Designing a minibinder against DmlR

The target was DmlR, an HTH-type transcriptional regulator from Burkholderiales, and the sequence used may cover just one domain. The binding site lay along a beta strand, taking in the loop before it and several nearby side chains.

Target sequence: MGHLRVTATAGFGRKHVAPHAPGFLAANPQVQVSFDLTDRVVDLVREGFDLGVRIGSAIDADLVAVRLARNRRVVCASPAYLERHGTPRTLDDLARHQCLFITPSAGQPGSWSFRQKDRAVTVRVQGMLDCNDGELLHRWAREGLGLAWRSTWEIQAELARGELVTVLDEFALPDYDIRAVYAPQPHVPAKVRFFVDHLKQTYAAADYWTK

Starting minibinder, 64 residues: SDEDEDERRRPNVRSATLFIDDDPRTREVSLTLFMLDGSVEEVGRAPLTDPREQRLLRRVMRFI

Predicted starting complex, target first:
């Protein structure tokens, strides 16, 4: 079987990819697995990774991308924030709200992406708080400090408890799913295929994303 | 078919990614081009009914 080198984003990789390696290794004892969990842009082929796990449809790198699970990127806020500041109903309404955003090291701060009338639309949002840590962003949103634009895999517990609610859902991008990526090749190596299948089976459990 | 030939002749393509969806309700493959100017174009979509079709789409991607 050989050595499987896997890259994923730091948060998702730590919470939802690497924890499933023990079960995979029990079923595939001849395989070794290495993880590189990072939020930087990774060139999968040049850096020698067999497999990547990415979220969204902007996979710009000559790859095959297999869907592992559905995911959404949504605008959310606490009910208390919405009671005090109103519920946004259009993308233009975002200009009148405090928006809590992630600060990527190289990207445009406060750029949120949506679909309006079948077109991709980017909205520059504003607010007094940004950071590079999703858990802190969720805490601020729960505390009623603003709107946040987050993947549902990150906020399932808050949504289930009613601490956060979603808004502007009609403008959500139609595809923000979780995908395994690998280099195009005539025959996918068994180590890659088996790990991808392992993740798909794990994520398909009825309550995996909702517990 | 003619779209596949046009795809191979497009010099403004930065990369191409083959998207595979094996959800029983959907079961399709699609090819998306990422252009040098930053634009994104879906140029092919087919049912995921036969592994040969999947291999064919991957082969087309290699000429980009």
């Amino acid at each position: 079987m050989g050595h499987l080198r896997v890259t994923a984003t730091a948060g998702f990789g730590r919470k939802h990819v690497a924890p499933h390696a023990p079960g995979f290794l029990a079923a595939n004892p001849q395989v070794q697995v290495s993880f590189d969990l990072t939020d930087r842009v990774v060139d999968l082929v040049r850096e020698g990774f067999d497999l990547g796990v990415r979220i969204g449809s902007a996979i710009d790198a000559d790859l095959v991308a297999v869907r592992l699970a559905r995911n959404r990127r949504v605008v959310c806020a606490s009910p208390a924030y919405l009671e005090r500041h109103g519920t946004p109903r259009t993308l233009d309404d975002l200009a009148r709200h405090q928006c809590l955003f992630i600060t990527p090291s190289a990207g445009q701060p406060g750029s949120w992406s949506f679909r309006q009338k079948d077109r991709a639309v980017t909205v520059r949002v504003q607010g007094m708080l940004d950071c590079n840590d999703g858990e802190l962003l969720h805490r601020w949103a729960r505390e009623g400090l603003g709107l946040a634009w987050r993947s549902t895999w990150e906020i399932q517990a808050e949504l289930a408890r009613g601490e956060l609610v979603t808004v502007l859902d009609e403008f959500a991008l139609p595809d923000y799913d979780i995908r395994a990526v690998y280099a195009p090749q005539p025959h996918v190596p068994a180590k890659v295929r088996f790990f991808v299948d392992h993740l798909k089976q794990t994520y398909a459990a009825a309550d995996y994303w909702t517990k | 078919s003619d779209e596949d030939e046009d795809e191979r002749r497009r010099p403004n393509v930065r990369s191409a990614t083959l998207f595979i969806d094996d959800d029983p309700r959907t079961r399709e493959v699609s090819l998306t081009l990422f252009m040098l100017d930053g634009s994104v174009e879906e140029v092919g979509r087919a049912p995921l009914t036969d592994p040969r079709e999947q291999r064919l789409l991957r082969r087309v991607m290699r000429f980009i």

Every structure and every change in binding described here was computed, and none was measured.

In the starting model, the binder's first strand paired with the target through backbone hydrogen bonds from A16, L18 and I20. Binder L18 and I20 covered target V64, with I20 also reaching V66, while binder F19 lay against target I59, A65 and R179. Salt bridges linked binder R14, D21, D22 and D23 to target D60, R67, K200 and R70, respectively. Each trial made substitutions in the best binder so far, the current lead, and was compared with it.

Trial 1, P11G+L33V, scored above the starting design and became the current lead. Neither position, one in a loop and one in the second strand, had a steady target contact before or after. Elsewhere, binder T17 gained a hydrogen bond to the backbone of target A61, and binder S15 stopped resting on target D62. The first strand may have settled differently, but neither substitution could be credited alone.

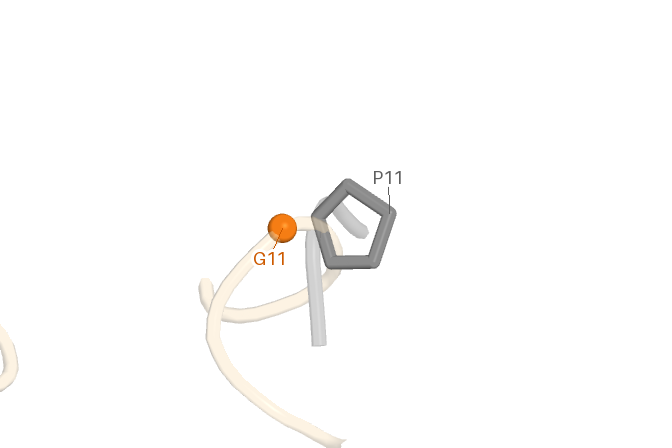
The P11G site, with no target residue near enough to draw; close-ups show old side chains in gray, new ones in orange and target residues in blue. These views use one predicted model apiece and draw its polar contacts as dashes; only those that persist from model to model count as bonds in the text.

Trial 2, I20V+L57K, was predicted to bind far more weakly. Valine at binder position 20 kept the backbone pairing and the contact with target V66 but, being one carbon smaller, no longer reached V64. In the binder's second helix, lysine gave up the contact L57 had made with target P184. Either loss of nonpolar packing could have mattered.

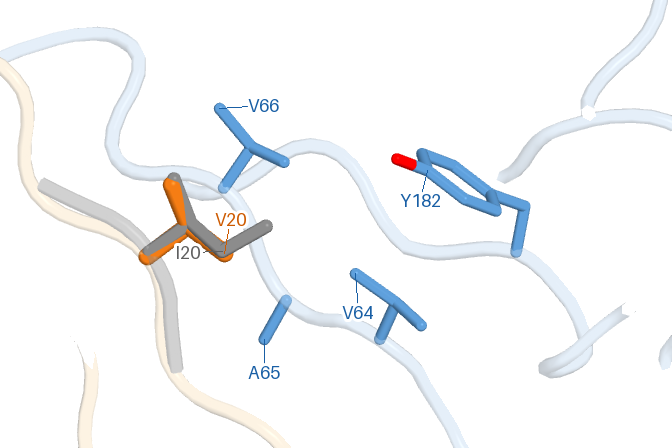
I20V beside target V64, A65, V66 and Y182.

In trial 3, S15R+V43L+P51E was disfavored by the calculation. Binder S15 had sat against target A61 and hydrogen-bonded to its backbone. The variant took a different pose, with the arginine touching target M128 and forming a salt bridge with D130. Binder positions 43 and 51 had no lasting target contact in either design. Arginine may have been too long for the serine's niche, though it was not tested alone.

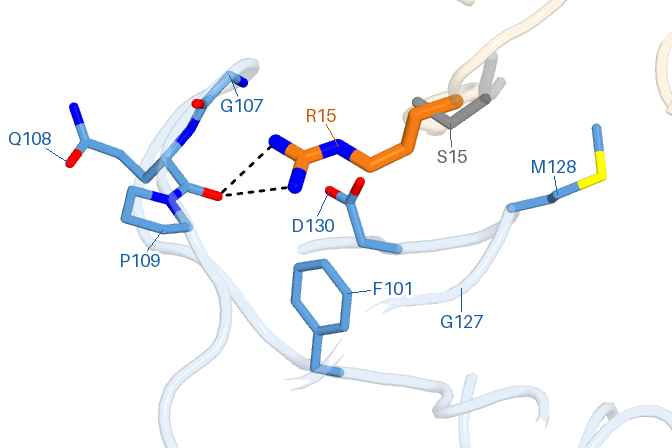
S15R with the old binder laid onto the new pose, among target residues including F101, M128 and D130.

Trial 4, D22L+V60A, scored far below the current lead. Binder D22, in a loop, had formed a salt bridge with target K200, and binder V60 had touched target P184. The variant could not be placed reliably, so its contacts were unknown. Removing a charge and shrinking a nonpolar side chain plausibly loosened separate anchors at once.

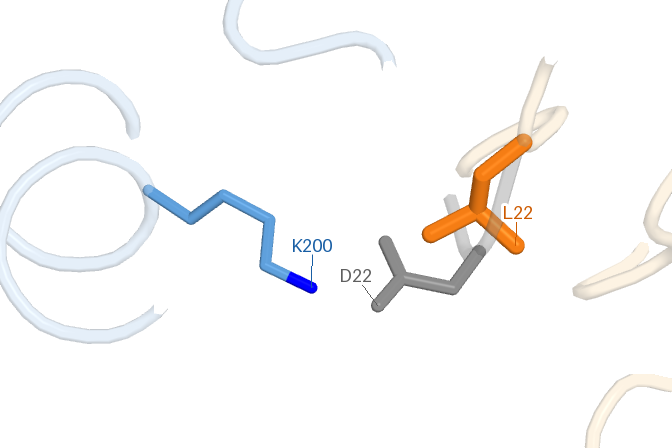
D22L near target K200, with the variant laid onto the earlier design's pose.

Trial 5, L57K alone, was computed to be unfavorable. The contact with target P184 disappeared again, suggesting that leucine suited the nonpolar proline ring better than a flexible, charged lysine did. The setback was smaller than in trial 2, which implied that I20V had added a cost of its own there.

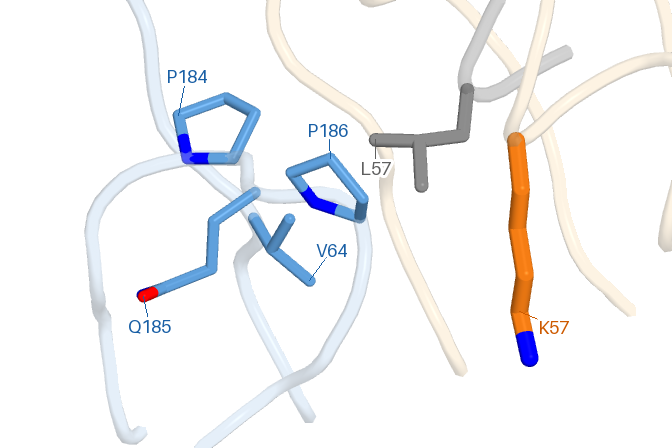
L57K with target V64, P184, Q185 and P186.

In trial 6, S1N scored about level with the current lead and was not kept. Both serine and asparagine are small and polar, and neither engaged the target from the binder's N terminus.

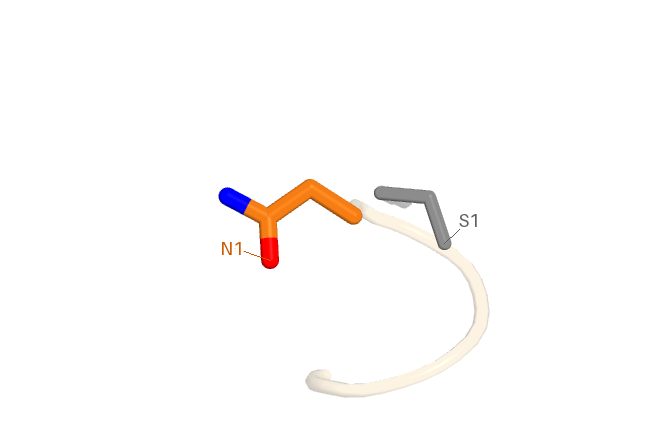
S1N, with no target residue within drawing range.

Trial 7, R14N+T17I, was strongly disfavored by the calculation. On the binder's first strand, asparagine lost the salt bridge from R14 to target D60 and only grazed I59. Isoleucine lacked the hydroxyl through which T17 had bonded to the backbone of target I59 and A61, and made only glancing contacts. Binder S15 also lost its bond to target A61, and binder F19 and F34 came away from target I59 and D60, respectively. The hold on this target loop seemed to depend on polar partners.

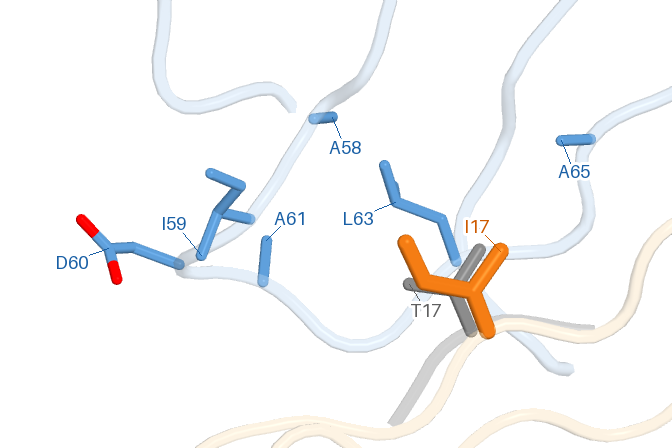
T17I among target A58, I59, D60, A61, L63 and A65.

With F34Y, in trial 8, the binder was predicted to bind more weakly. The phenylalanine on its second strand had leaned on target I59 and D60. Tyrosine stayed against D60 but traded the packing on I59 for a hydrogen bond to its backbone. That bond may not have repaid the lost packing and the cost of taking a hydroxyl out of water.

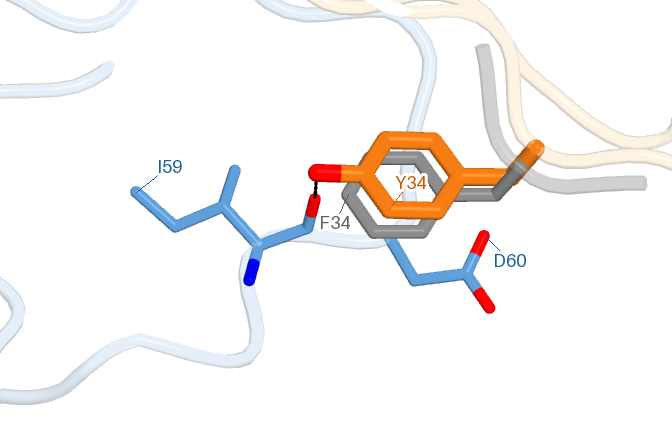
F34Y next to target I59 and D60.

Trial 9, R14D+F19W, was computed to be highly unfavorable. The pose changed: binder D14 merely brushed target M128, while W19 lay on target T103 and N132, away from the phenylalanine's old patch. Charge repulsion from target D60 and the bulk of tryptophan were both plausible causes.

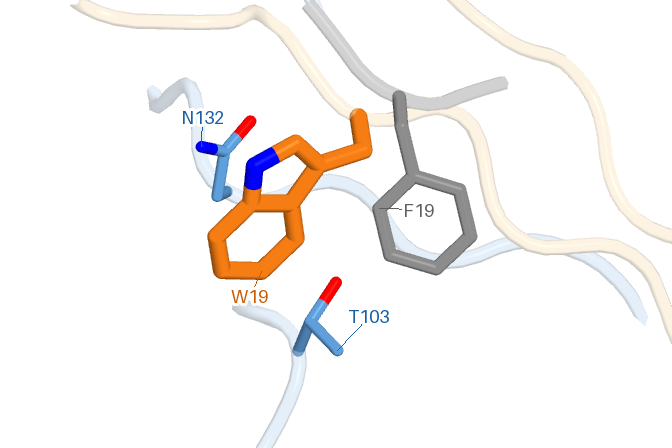
F19W with target T103 and N132, the old binder laid onto the new pose.

In trial 10, F19L scored below the current lead. The binder's aromatic ring had spanned target I59, A65 and R179, whereas leucine made only faint contact with A65. Being hydrophobic was apparently not enough, and the ring's reach and flat face probably mattered.

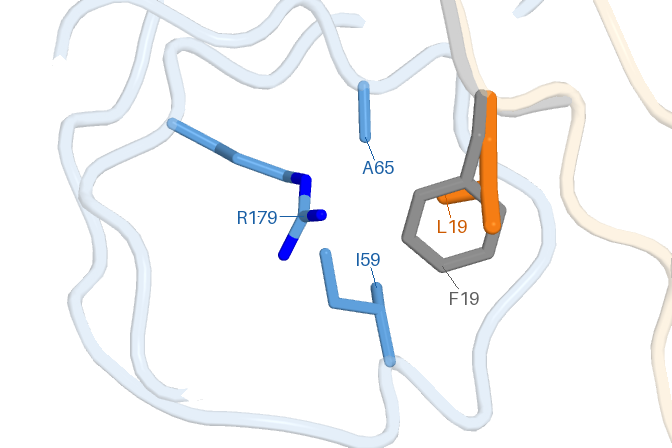
F19L with target I59, A65 and R179.

The calculation disfavored trial 11, which was A16W+T17N+F34Y. Binder W16 added packing against target D62, L63 and P184 and a side-chain hydrogen bond to D62, while binder N17 bonded to the backbone of target D60 and L63. However, binder Y34 had no steady contact, and the binder lost the R14 salt bridge, the S15 bond to target A61 and the V60 contact with target P184. The new interactions seemed to have displaced more useful ones.

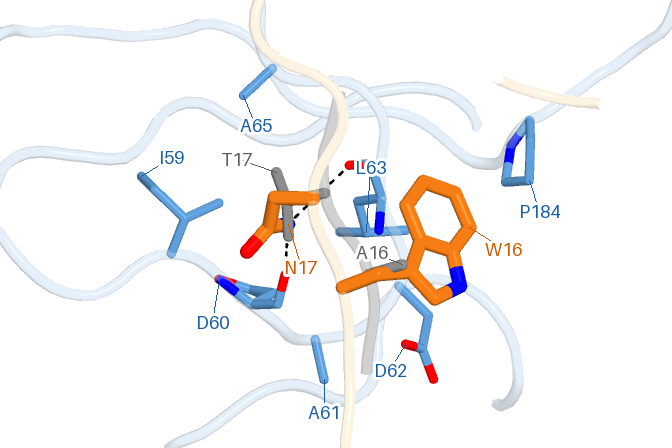
A16W and T17N among target residues including I59, D60, D62, L63 and P184.

Trial 12, E5D+F34Y+P51A, was predicted to bind more tightly, and all three substitutions entered the current lead. Binder Y34 bonded to the backbone of target I59 and touched D60, just as in trial 8, where it had been unfavorable alone. The difference therefore involved E5D, P51A or both, in the binder's first and second helices. Neither position had steady target contacts before or after, so the interface did not explain the gain.

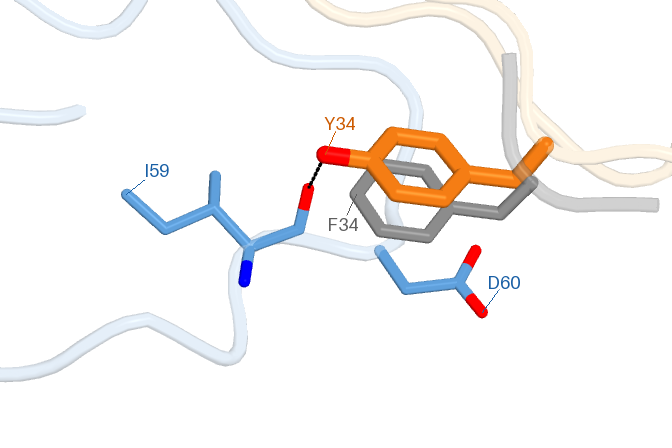
F34Y alongside target I59 and D60.

Trial 13, L18I+D21W+L57N, scored far below the current lead. The binder moved to another pose, where I18 paired with the backbone of target D130 and touched L136 and W140, and binder N57 hydrogen-bonded to target W140. Binder W21 found no steady partner in place of target R67. Disturbing a strand residue, a salt bridge and a helix contact together may have undone the original arrangement.

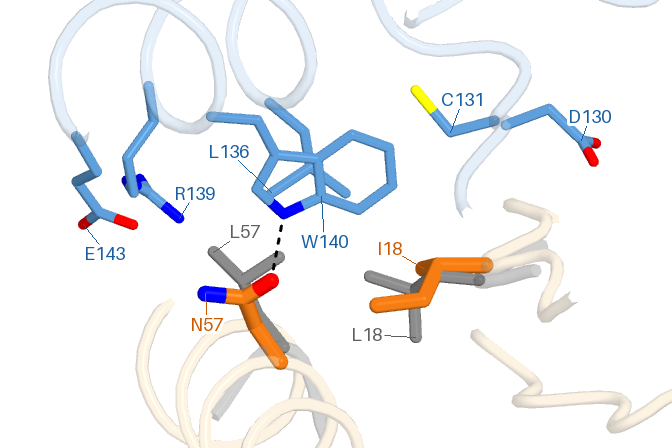
L18I and L57N with target residues including D130, L136 and W140, the old binder laid onto the new pose.

In trial 14, V60L was favored by the calculation and carried forward. From the binder's second helix, both side chains touched target P184, while binder I64 lost its contact with that proline in the variant. The longer leucine may have fitted the ring more closely, although it gained no new partner.

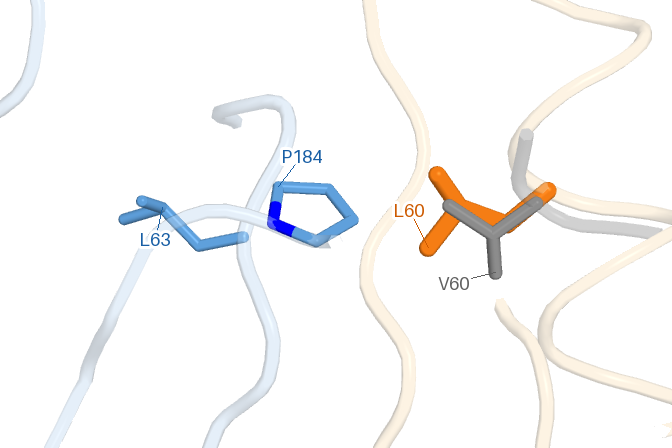
V60L near target L63 and P184.

Trial 15, D21R, was computed to be very unfavorable. Binder D21, at the end of the first strand, had rested against target R67 in a salt bridge. Arginine made no stable contact, and the pose changed. Placing a positive charge opposite another probably turned attraction into repulsion.

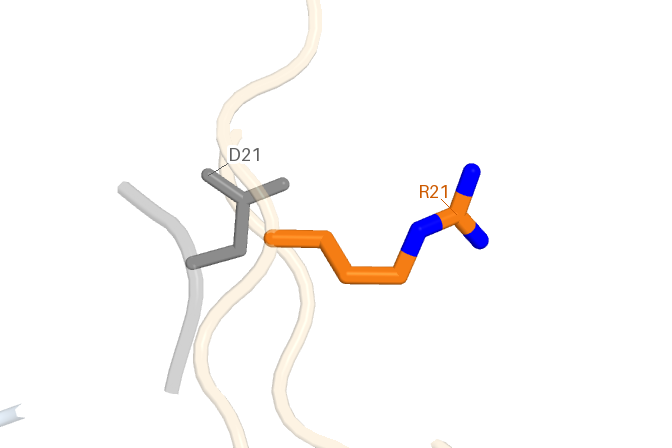
D21R with the old binder laid onto the new pose and no target residue close enough to draw.

Trial 16, L18R, was predicted to bind much more weakly. Like the leucine, binder R18 paired with the backbone of target L63 and A65 and lay against V64, so the contacts offered no explanation. One possibility was the cost of burying a charge against a nonpolar surface.

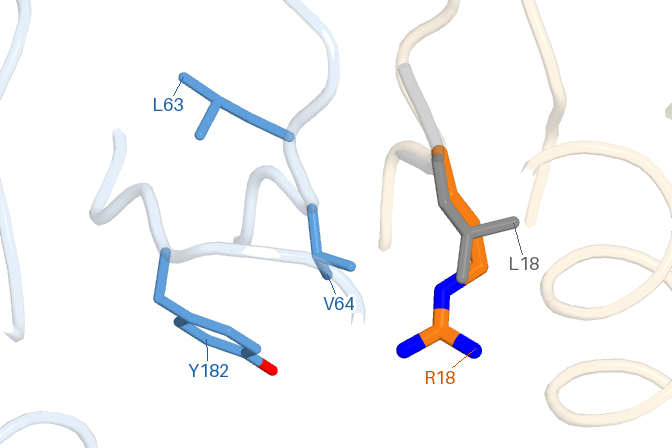
L18R with target L63, V64 and Y182.

The best design came from trial 14. It carried E5D+P11G+L33V+F34Y+P51A+V60L, scored far above the start and had a confidently predicted interface.

Final sequence: SDEDDDERRRGNVRSATLFIDDDPRTREVSLTVYMLDGSVEEVGRAPLTDAREQRLLRRLMRFI

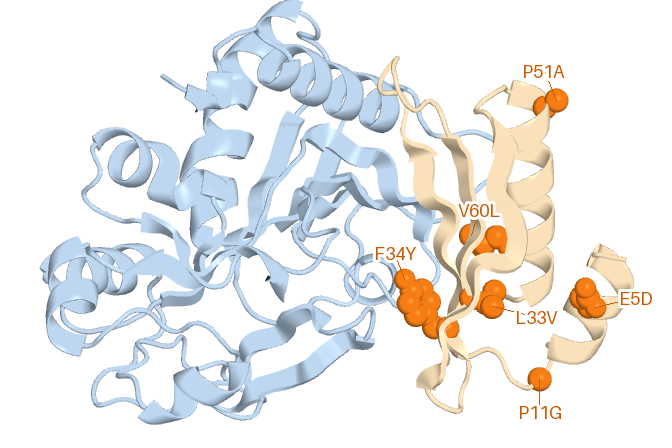
The whole final complex, with the target in pale blue, the binder in pale orange and side chains that differ from the start as orange spheres.

The predictions favored a binder whose strand paired with target L63, A65 and R67 and carried well-fitted nonpolar side chains: L18 and I20 over the target's valines, and aromatic F19 across target I59, A65 and R179. At one end, binder R14 matched target D60, while small, polar S15 and T17 bonded to the same loop. At the other, acidic binder D21 and D22 met target R67 and K200. Leucines at binder positions 57 and 60 joined M61 around target P184.

The evidence was clearest at binder positions 18, 19, 21, 57 and 60, each changed alone, whereas tyrosine at 34 was favored only in combination. The calculations argued against a positive charge at 18, 21 or 57 and against smaller side chains at 19 or, probably, 20. Every variant that shifted to a different pose was also disfavored.